# Fitting an antibody to an ArsR family regulator

How can an antibody grip a surface on which oily side chains, charges and exposed backbone lie side by side? Covering nonpolar atoms generally helps, but any polar group stripped of water needs a new partner. That is the problem posed by this target, an ArsR family transcriptional regulator from Streptosporangiaceae. All structures and binding effects described here are computed predictions, not measurements.

Target sequence: MSPSSLHPEIHRLEEAGLLLATAVGRSRVLSIDQTHPVVKPLTEILDYLYGPGVIIAEEFGPVSEIELLLIFGSWAARHNGEPGPPPHDIDVLVVGSAKRADVYAAADRAQVRIGLPVNPVLASRRRWQEASDALIRQIKASPTIDLTPIEAGRKERDP

Starting antibody Fv: VH: EVKLVESGGGLVKPGGSLKLSCAASGFTVDAYPMSWIRQTPEKRLEWVATIYAKGGNTYYPDSVKGRFTISKDNARNTLYLQMSSLRSGDTALYYCTRLGQTPLDDDVWGQGTTVTVSS VL: DVLMTQTPLSLPVSLGDQASISCRSSQSLSYFPFSLSLEWYLQKPGQSPKLLIYKALRLYSGVPDRFSGSGSGTDFTLKISRVEAEDLGVYYCFQRQQNLFTFGSGTKLEIK

Co-folded model of the target and the binder:
């Protein structure tokens, strides 16, 4: 969202009392009014819906050699509108040549913050593109959520 | 080689029906979401339908919902679009597609089959 | 349904010119905290559409670096720094949120 498209929404939030504006030099610094009675319940709803994706993106961000980072399985299905029970874990596909130890460490850090098991699966770019095994075929056939950092995802052609 | 070949287009009167077919080779249609996308004579691209492999869920824009049905036959490795209550606005080149799901995946488009709705 | 509005609808150029194409969506396409769902396609005469840019900003494999994408939220831009003959055709923005897909109206890049 560009700065010009945000301006009217910032004004609405200031008028509602959710944002506070403070002058610092030539700039306005915006913050959330933590005393507003809607902030805590709204934060809890947003954390439930979007928090695990943010946490996974953050904890996997430092891991080198990730080409594709996806959530798959029941968590992805629920968040793409498919009905079903709440997921009990979060399945994460890591495509590329990232070191196994780094991937599992990132998953462990994410699990601690999320409070649900985070189950990483590692796959090479070739394994993903060839789709010859049952797991990759199942993931490709199902909803996913792409958490790949913008800097990481470059597609290369296989000869 | 991954390839999609459409057939079944033709001339049809308003209110009529037509069934398009799309033969896939080099992959199995039950393993991927598949879509129909049409291009009008004005060169507008319009998404028409998607079918997912798992669960068999189908999705349509409001402009065709209730009139068009996407389906597939896994044994023949073929995607279909059943069109009914056709209108002049449905005149287009209809592409069968397997859109890439990630930047590591290629889009696959057929050559298209022409549907003309005219009295 | 998300509406996608492109401007201009026709863009006559001379070879070597810069070109700029805008796309506006009726809803934000930058979804917190996930990837942008905006893509740019080029359809050359007699061909199917080909992906140029994904996630609003990233060049697809094999696309020359004279192409660039920018924007977020509802406002997006495709730029070509020096138009070549192979760049002529119709450009479409495209969104794919939540299994509902929308193309922009198209911009025809053609020789003046």
């Amino acid at each position: 969202m560009s700065p010009s498209s945000l301006h009217p929404e910032i004004h609405r939030l200031e008028e509602a009392g959710l944002l506070l504006a403070t002058a610092v030099g030539r700039s306005r610094v915006l913050s959330i009014d933590q005393t507003h009675p809607v902030v805590k319940p709204l934060t809890e709803i947003l954390d439930y819906l979007y928090g695990p994706g943010v946490i996974i993106a953050e904890e996997f961000g430092p891991v080198s050699e990730i080409e594709l980072l996806l959530i798959f399985g029941s968590w992805a299905a629920r968040h793409n509108g498919e009905p079903g029970p709440p997921p009990h874990d979060i399945d994460v596909l890591v495509v590329g040549s990232a070191k196994r130890a780094d991937v599992y460490a990132a998953a462990d850090r994410a699990q601690v913050r999320i409070g649900l098991p985070v189950n990483p699966v590692l796959a090479s770019r070739r394994r993903w593109q060839e789709a010859s095994d049952a797991l990759i075929r199942q993931i490709k056939a199902s909803p996913t959520i792409d958490l790949t950092p913008i800097e990481a995802g470059r597609k290369e052609r296989d000869p | 080689e991954v390839k999609l070949v459409e057939s079944g287009g033709g001339l049809v009167k308003p209110g009529g029906s037509l069934k398009l077919s799309c033969a896939a080779s080099g992959f199995t249609v039950d393993a991927y979401p598949m879509s129909w996308i049409r291009q009008t004579p004005e060169k507008r691209l319009e998404w028409v339908a998607t079918i997912y492999a798992k669960g068999g869920n189908t999705y349509y824009p409001d402009s065709v919902k209730g009139r068009f049905t996407i389906s597939k036959d896994n044994a023949r490795n073929t995607l279909y679009l059943q069109m009914s209550s056709l209108r002049s606005g449905d005149t287009a080149l209809y592409y069968c597609t397997r859109l890439g799901q990630t930047p590591l995946d290629d889009d696959v488009w057929g050559q298209g089959t022409t549907v003309t709705v005219s009295s | 349904d998300v509406l996608m509005t492109q401007t201009p609808l026709s863009l006559p150029v001379s070879l070597g010119d810069q070109a700029s194409i805008s796309c506006r969506s009726s809803q934000s396409l930058s979804y917190f905290p996930f990837s942008l769902s905006l893509e740019w396609y080029l359809q050359k005469p007699g061909q199917s559409p080909k992906l140029l840019i994904y996630k609003a900003l990233r060049l697809y494999s094999g696309v020359p670096d004279r192409f660039s994408g920018s924007g977020s939220g509802t406002d997006f831009t495709l730029k070509i720094s020096r138009v070549e003959a192979e760049d002529l055709g119709v450009y479409y923005c495209f969104q794919r949120q939540q299994n509902l897909f929308t193309f922009g109206s198209g911009t025809k890049l053609e020789i003046k």

Numbering is sequential along each chain and follows no antibody scheme. Each variant is built on and compared with the template, the best design so far.

## 1. Light-chain Tyr60Asp

What does light-chain Tyr60Asp do to complex formation? It is predicted to leave it essentially unaffected, so the template stays.

This CDR-L2 tyrosine has no lasting partner, whereas aspartate forms a salt bridge with target Arg157. Meanwhile, light-chain Lys55 loses its hydrogen bond to the backbone of target Thr148, and heavy-chain Asp105 stops resting against target Trp128. These losses may cancel the gain.

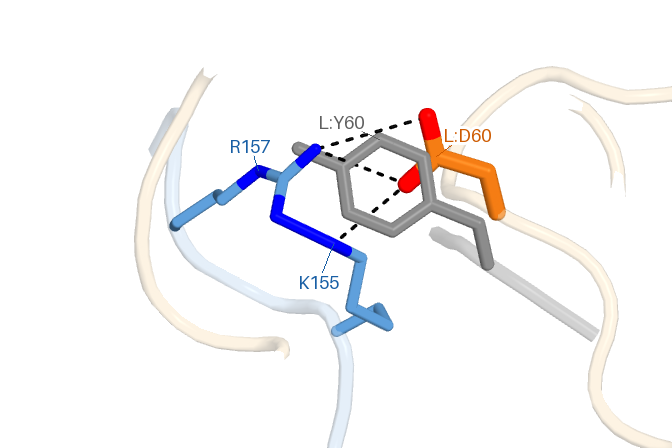
Light-chain Tyr60Asp beside target Lys155 and Arg157, with the old side chain gray, the new one orange and target residues blue. Throughout, dashed lines are the polar contacts of just the one model drawn; the description keeps to bonds found in a majority of the models.

## 2. Heavy-chain Leu104Glu + light-chain Ser28Asp + Ser61Asp

Does heavy-chain Leu104Glu + light-chain Ser28Asp + Ser61Asp leave binding intact? No, predicted binding is severely impaired, and the variant is dropped.

In CDR-H3, Leu104 lies against target Leu68 and Trp128, and its backbone hydrogen-bonds to target Gln129. The two serines make little or no contact. The variant cannot be placed reliably on the target. A carboxylate facing nonpolar side chains is the likeliest cause, although the added aspartates may share the blame.

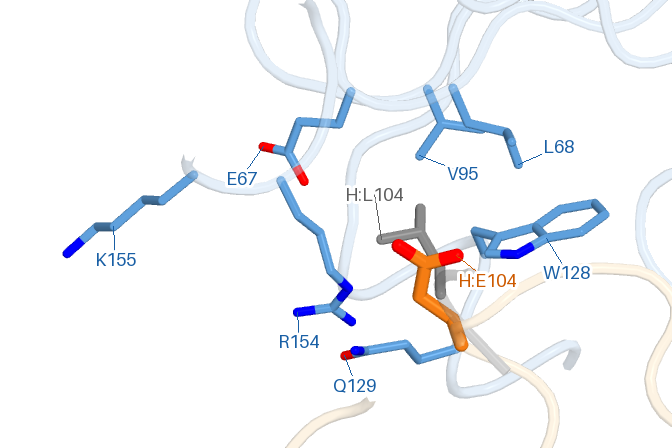
Heavy-chain Leu104Glu with target Glu67, Leu68, Val95, Trp128 and Gln129.

## 3. Light-chain Phe32Tyr + Phe34Tyr + Tyr54Arg

Does light-chain Phe32Tyr + Phe34Tyr + Tyr54Arg favour binding or disfavour it? Neither, the prediction suggests, and none is kept.

The antibody shifts and its CDR-L1 rings change partners. Position 32 leaves target Val54 for Tyr50, Gly53, Ile145 and Leu147, while position 34 leaves target Tyr50 and Ile145 for Ala57. Framework position 54 stays unengaged, and heavy-chain Gln101 loses hold of target Lys140. Contact seems to be redistributed without net benefit.

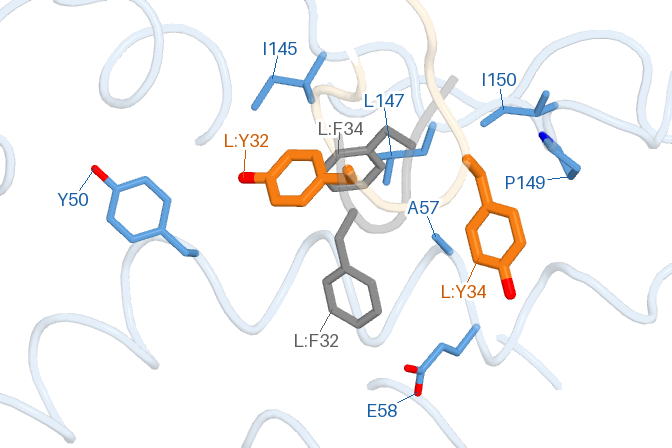
Light-chain Phe32Tyr + Phe34Tyr near target Tyr50, Ala57, Ile145 and Leu147, with the old binder overlaid on the new pose.

## 4. Heavy-chain Asp105Thr

Does heavy-chain Asp105Thr make the association less stable? Yes, it is predicted to become far less stable, so aspartate stays.

This CDR-H3 aspartate leans on target Trp128, hydrogen-bonds to it and forms a salt bridge with target Lys140. With threonine, no dependable bound arrangement emerges. Threonine is neutral and branched near the backbone, so it probably cannot serve both partners as a carboxylate does. Here the loss traces to one substitution.

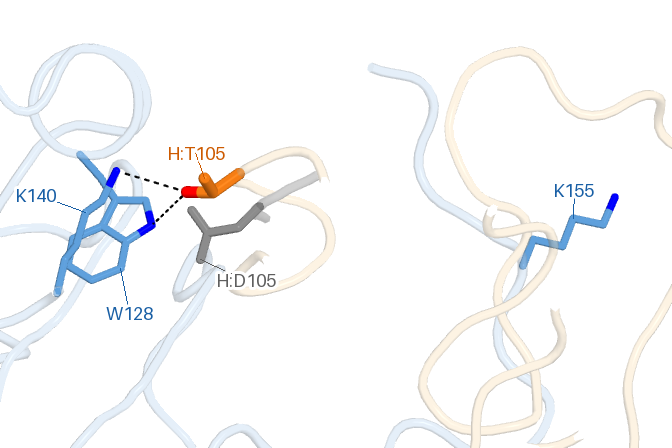
Heavy-chain Asp105Thr with target Trp128, Lys140 and Lys155.

## 5. Light-chain Pro33Ser

Does light-chain Pro33Ser damage binding? It doesn't; predicted binding is stable, and the template stands.

The CDR-L1 proline sits against target Gly53 and Val54. Serine only grazes target Ala57, Pro149 and Ile150. As the antibody resettles, light-chain Phe34 trades target Ile145 for Val54, and light-chain Leu57 reaches target Ile150. These neighbours appear to compensate.

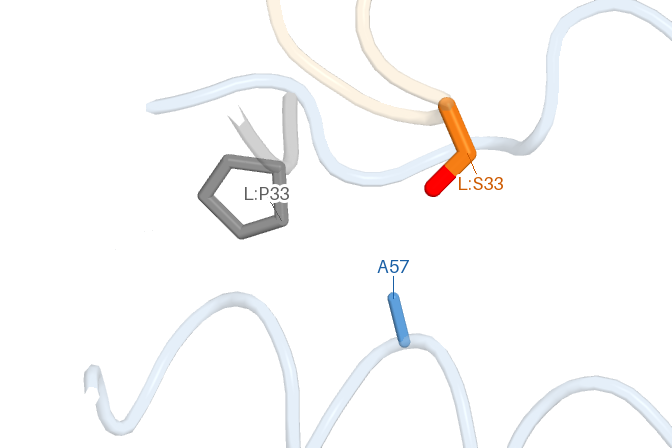
Light-chain Pro33Ser near target Ala57, with the old binder overlaid on the new pose.

## 6. Light-chain Phe32Val

How does light-chain Phe32Val affect complex formation? No appreciable change is predicted, and phenylalanine stays.

The ring touches target Val54, while the smaller valine finds no steady partner. The pose moves, CDR-L1 gives up contacts with target Ile145 and Asp146, and light-chain Arg58 gains a hydrogen bond to the backbone of target Pro149. The ring seems dispensable in this template.

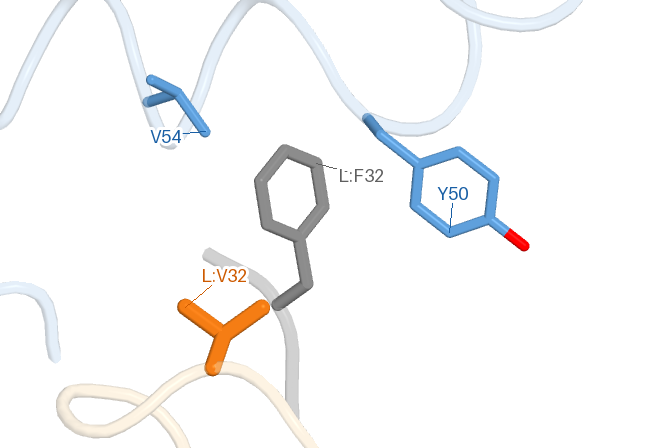
Light-chain Phe32Val with target Tyr50 and Val54.

## 7. Heavy-chain Pro33Ser

Does heavy-chain Pro33Ser leave binding intact? Yes, predicted binding is essentially untouched, and the template is retained.

This CDR-H1 proline merely brushes target Lys140 and Ala141, so little seems at stake when serine loses touch. Heavy-chain Lys54 gains a backbone hydrogen bond with target Ala141, while light-chain Ser35 loses its bond to target Asp146, plausibly an even trade.

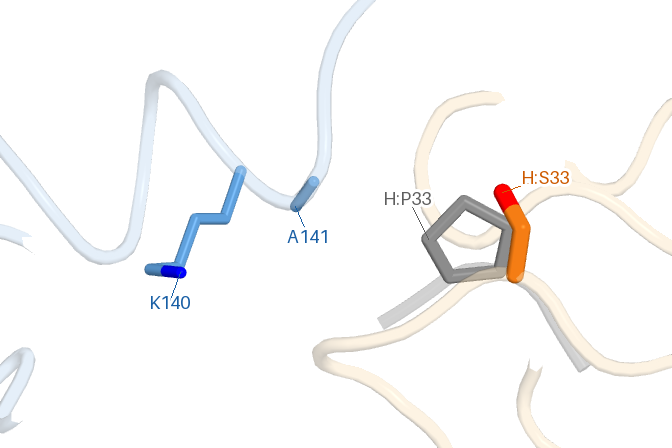
Heavy-chain Pro33Ser with target Lys140 and Ala141.

## 8. Heavy-chain Ala31Ser + light-chain Arg58Asn

Does heavy-chain Ala31Ser + light-chain Arg58Asn favour binding or disfavour it? Neither, as modelled, so the pair is set aside.

Position 31 in CDR-H1 is marginal with either residue. In CDR-L2, arginine hydrogen-bonds to the backbone of target Ile150 and lies along Glu151, whereas the shorter asparagine only skims them. New packing between light-chain Leu57 and target Ile150 may offset that loss.

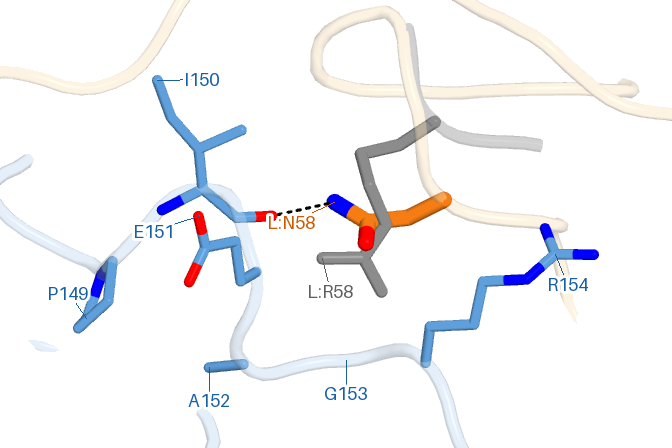
Light-chain Arg58Asn beside the target stretch from Pro149 to Arg154.

## 9. Heavy-chain Leu104Phe + light-chain Tyr60Gln

Does heavy-chain Leu104Phe + light-chain Tyr60Gln make the association less stable? No, computed stability is about the same, and neither is adopted.

Phenylalanine exchanges leucine's partners, target Leu68 and Trp128, for Glu67, Arg125 and Gln129, and keeps the backbone hydrogen bond to Gln129. The light-chain glutamine scarcely reaches target Arg157. Read with variant 2, this suggests that heavy-chain position 104 accepts nonpolar bulk more readily than negative charge, though neither variant isolates it.

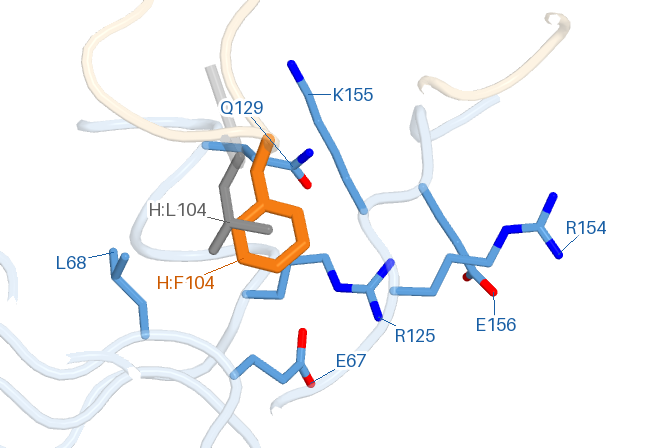
Heavy-chain Leu104Phe with target Glu67, Leu68, Arg125 and Gln129.

## 10. Heavy-chain Ala31Asp + light-chain Phe34Tyr

Does heavy-chain Ala31Asp + light-chain Phe34Tyr damage binding? It doesn't; predicted binding improves, and this variant becomes the template.

The light-chain ring keeps target Ile145 and swaps Tyr50 for Leu147. Aspartate, like alanine, only brushes target Arg137, Lys140 and Ala141, but its charge may suit that basic neighbourhood. Some contacts elsewhere disappear, including heavy-chain Tyr32 against target Lys140, so contacts do not fully explain the gain. Neither substitution can be credited alone.

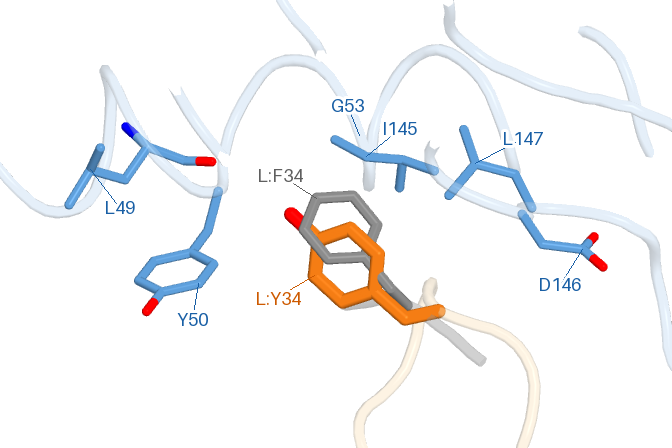
Light-chain Phe34Tyr with target Tyr50, Ile145 and Leu147.

## 11. Light-chain Phe32Tyr

What does light-chain Phe32Tyr do to complex formation? It is predicted to make little difference and is not carried forward.

Tyrosine gives up phenylalanine's contact with target Val54 and finds no replacement. Light-chain Ser35 loses a hydrogen bond to the backbone of target Asp146, while heavy-chain Asp105 settles back against target Trp128. As in variant 6, the ring's contact appears expendable.

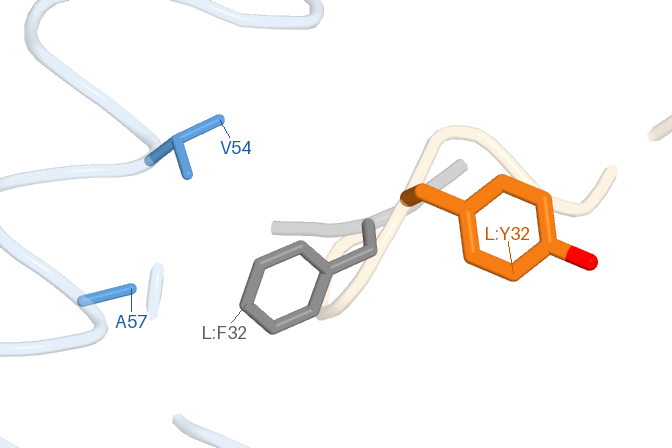
Light-chain Phe32Tyr with target Val54 and Ala57.

## 12. Light-chain Leu36Ile

Does light-chain Leu36Ile leave binding intact? Yes, modelled binding is much the same, and leucine stays.

Both isomers touch target Ile150 from CDR-L1. The antibody shifts, bringing light-chain Phe32 onto target Ile145 and Leu147 as light-chain Tyr34 leaves Ile145. One nonpolar contact apparently stands in for another.

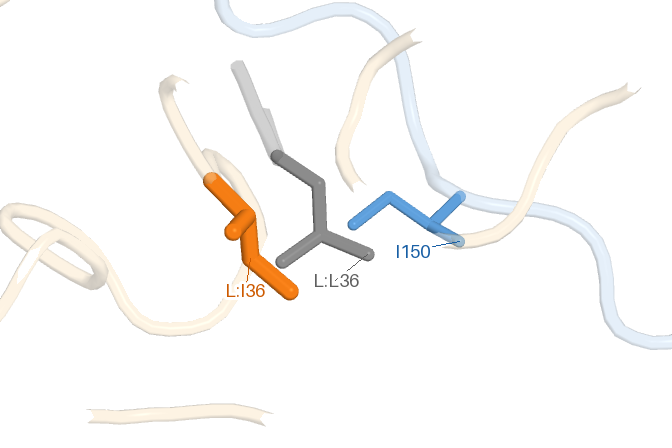
Light-chain Leu36Ile with target Ile150.

## 13. Light-chain Ser35Asn

Does light-chain Ser35Asn favour binding or disfavour it? It is predicted to favour it, and asparagine joins the template.

This CDR-L1 serine has a network of hydrogen bonds with target Asp146 and Thr148, while asparagine bonds only to the Asp146 backbone. However, the antibody repositions. Heavy-chain Gln101 now bonds to the backbone of target Ser142, heavy-chain Thr102 trades target Trp128 for Leu70, and heavy-chain Asp105 nestles against target Trp128. The benefit may therefore come from a better seated CDR-H3, even though the substituted residue makes less contact.

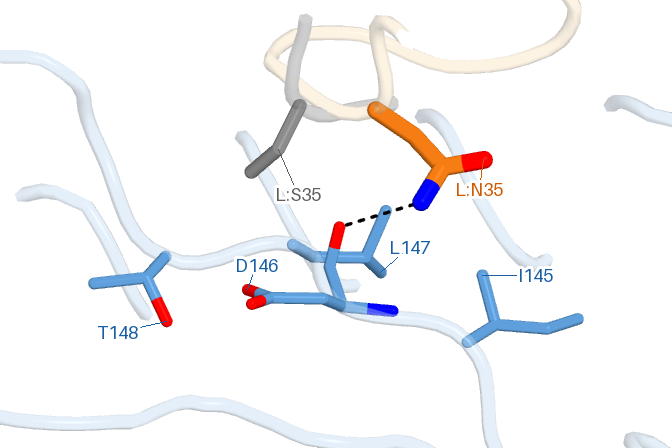
Light-chain Ser35Asn beside the target stretch from Ile145 to Thr148.

## 14. Heavy-chain Ala53Gly + Asn57Arg + light-chain Ser37Asn

Does heavy-chain Ala53Gly + Asn57Arg + light-chain Ser37Asn make the association less stable? No, it is predicted to become more stable, and all three enter the template.

In CDR-H2, alanine has no steady partner, but glycine forms a backbone-to-backbone hydrogen bond with target Ala141, perhaps because losing the methyl allows a closer approach. Arginine forgoes asparagine's hydrogen bond to target Glu82 and stretches across Glu82 and Pro83. Heavy-chain Lys54 gains contact with target Gln138 and Ala141, though it also nears the like charge of Arg137. Light-chain position 37 remains unengaged. The contacts point to CDR-H2, but individual contributions are unresolved.

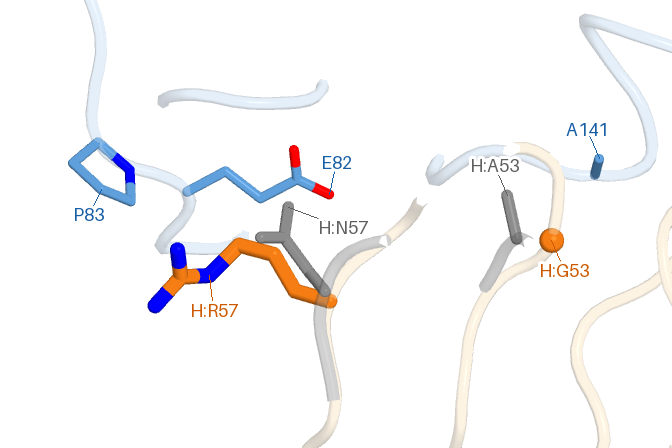
Heavy-chain Ala53Gly + Asn57Arg with target Glu82, Pro83 and Ala141.

## 15. Light-chain Leu57Ser

Does light-chain Leu57Ser damage binding? It doesn't; predicted binding holds steady, and the template is unchanged.

The CDR-L2 leucine rests on target Ile150, which serine hardly reaches. Light-chain Tyr34, Lys55 and Arg58 also cover that isoleucine, which may make the leucine redundant.

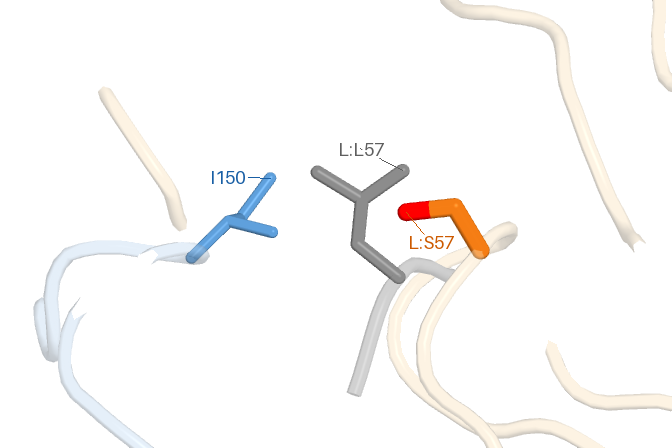
Light-chain Leu57Ser with target Ile150.

## 16. Heavy-chain Pro103Glu

How does heavy-chain Pro103Glu affect complex formation? It is predicted to leave it about the same, so proline stays.

Proline lightly touches target Leu68 and Asp146, whereas glutamate lies against Leu68. Heavy-chain Asp106 gains a salt bridge with target Arg157, but packing with target Ala141 and Trp75 is lost elsewhere, possibly balancing it. This CDR-H3 position appears to tolerate an acid.

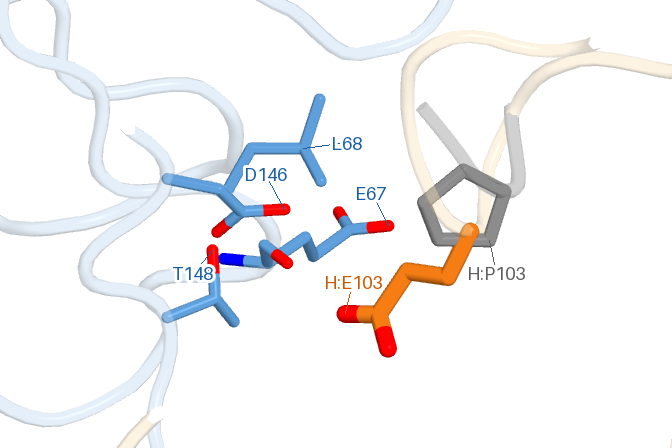
Heavy-chain Pro103Glu with target Glu67, Leu68, Asp146 and Thr148.

## The resulting design

The best design is variant 14, which is predicted to bind far better than the starting antibody. It carries heavy-chain Ala31Asp + Ala53Gly + Asn57Arg and light-chain Phe34Tyr + Ser35Asn + Ser37Asn, and its interface is modelled with confidence.

Final sequence: VH: EVKLVESGGGLVKPGGSLKLSCAASGFTVDDYPMSWIRQTPEKRLEWVATIYGKGGRTYYPDSVKGRFTISKDNARNTLYLQMSSLRSGDTALYYCTRLGQTPLDDDVWGQGTTVTVSS VL: DVLMTQTPLSLPVSLGDQASISCRSSQSLSYFPYNLNLEWYLQKPGQSPKLLIYKALRLYSGVPDRFSGSGSGTDFTLKISRVEAEDLGVYYCFQRQQNLFTFGSGTKLEIK

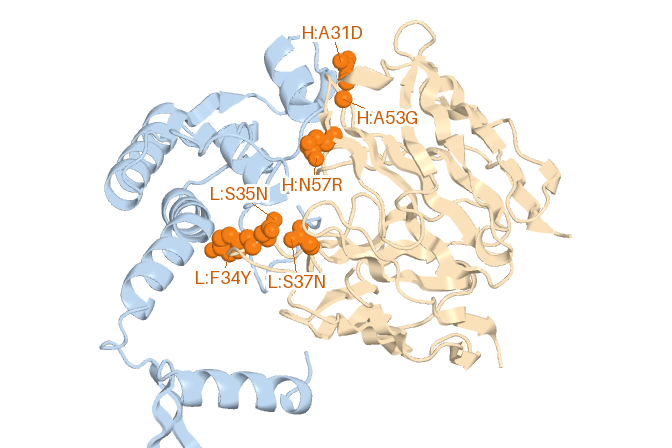
The whole final complex, with the target pale blue, the binder pale orange and side chains that differ from the start as orange spheres.

## What this target wants from a binder

The predictions favour a CDR-H3 with aspartate at heavy-chain position 105, serving target Trp128 and Lys140, and a nonpolar side chain at position 104, where leucine meets target Leu68, Arg125 and Trp128.

They also favour hydrogen bonds to the target's backbone. Heavy-chain Asp31, Gly53 and Gln101 engage the target stretch from Lys140 to Ser142, while heavy-chain Arg57 extends the interface over target Glu82 and Pro83. Light-chain Asn35, bonded to the backbone of target Asp146, is the only improvement isolated as a single substitution.

In the light chain, Phe32, Pro33 and Tyr34 cover the nonpolar surface around target Val54, Ile145, Leu147 and Ile150. Rings suit this region, but it tolerates a smaller side chain at position 32 or 33.

The predictions argue against removing the carboxylate at heavy-chain position 105 and, less certainly, against adding one at 104. They give little reason to chase salt bridges to target Arg157, which appear without any net gain in predicted binding.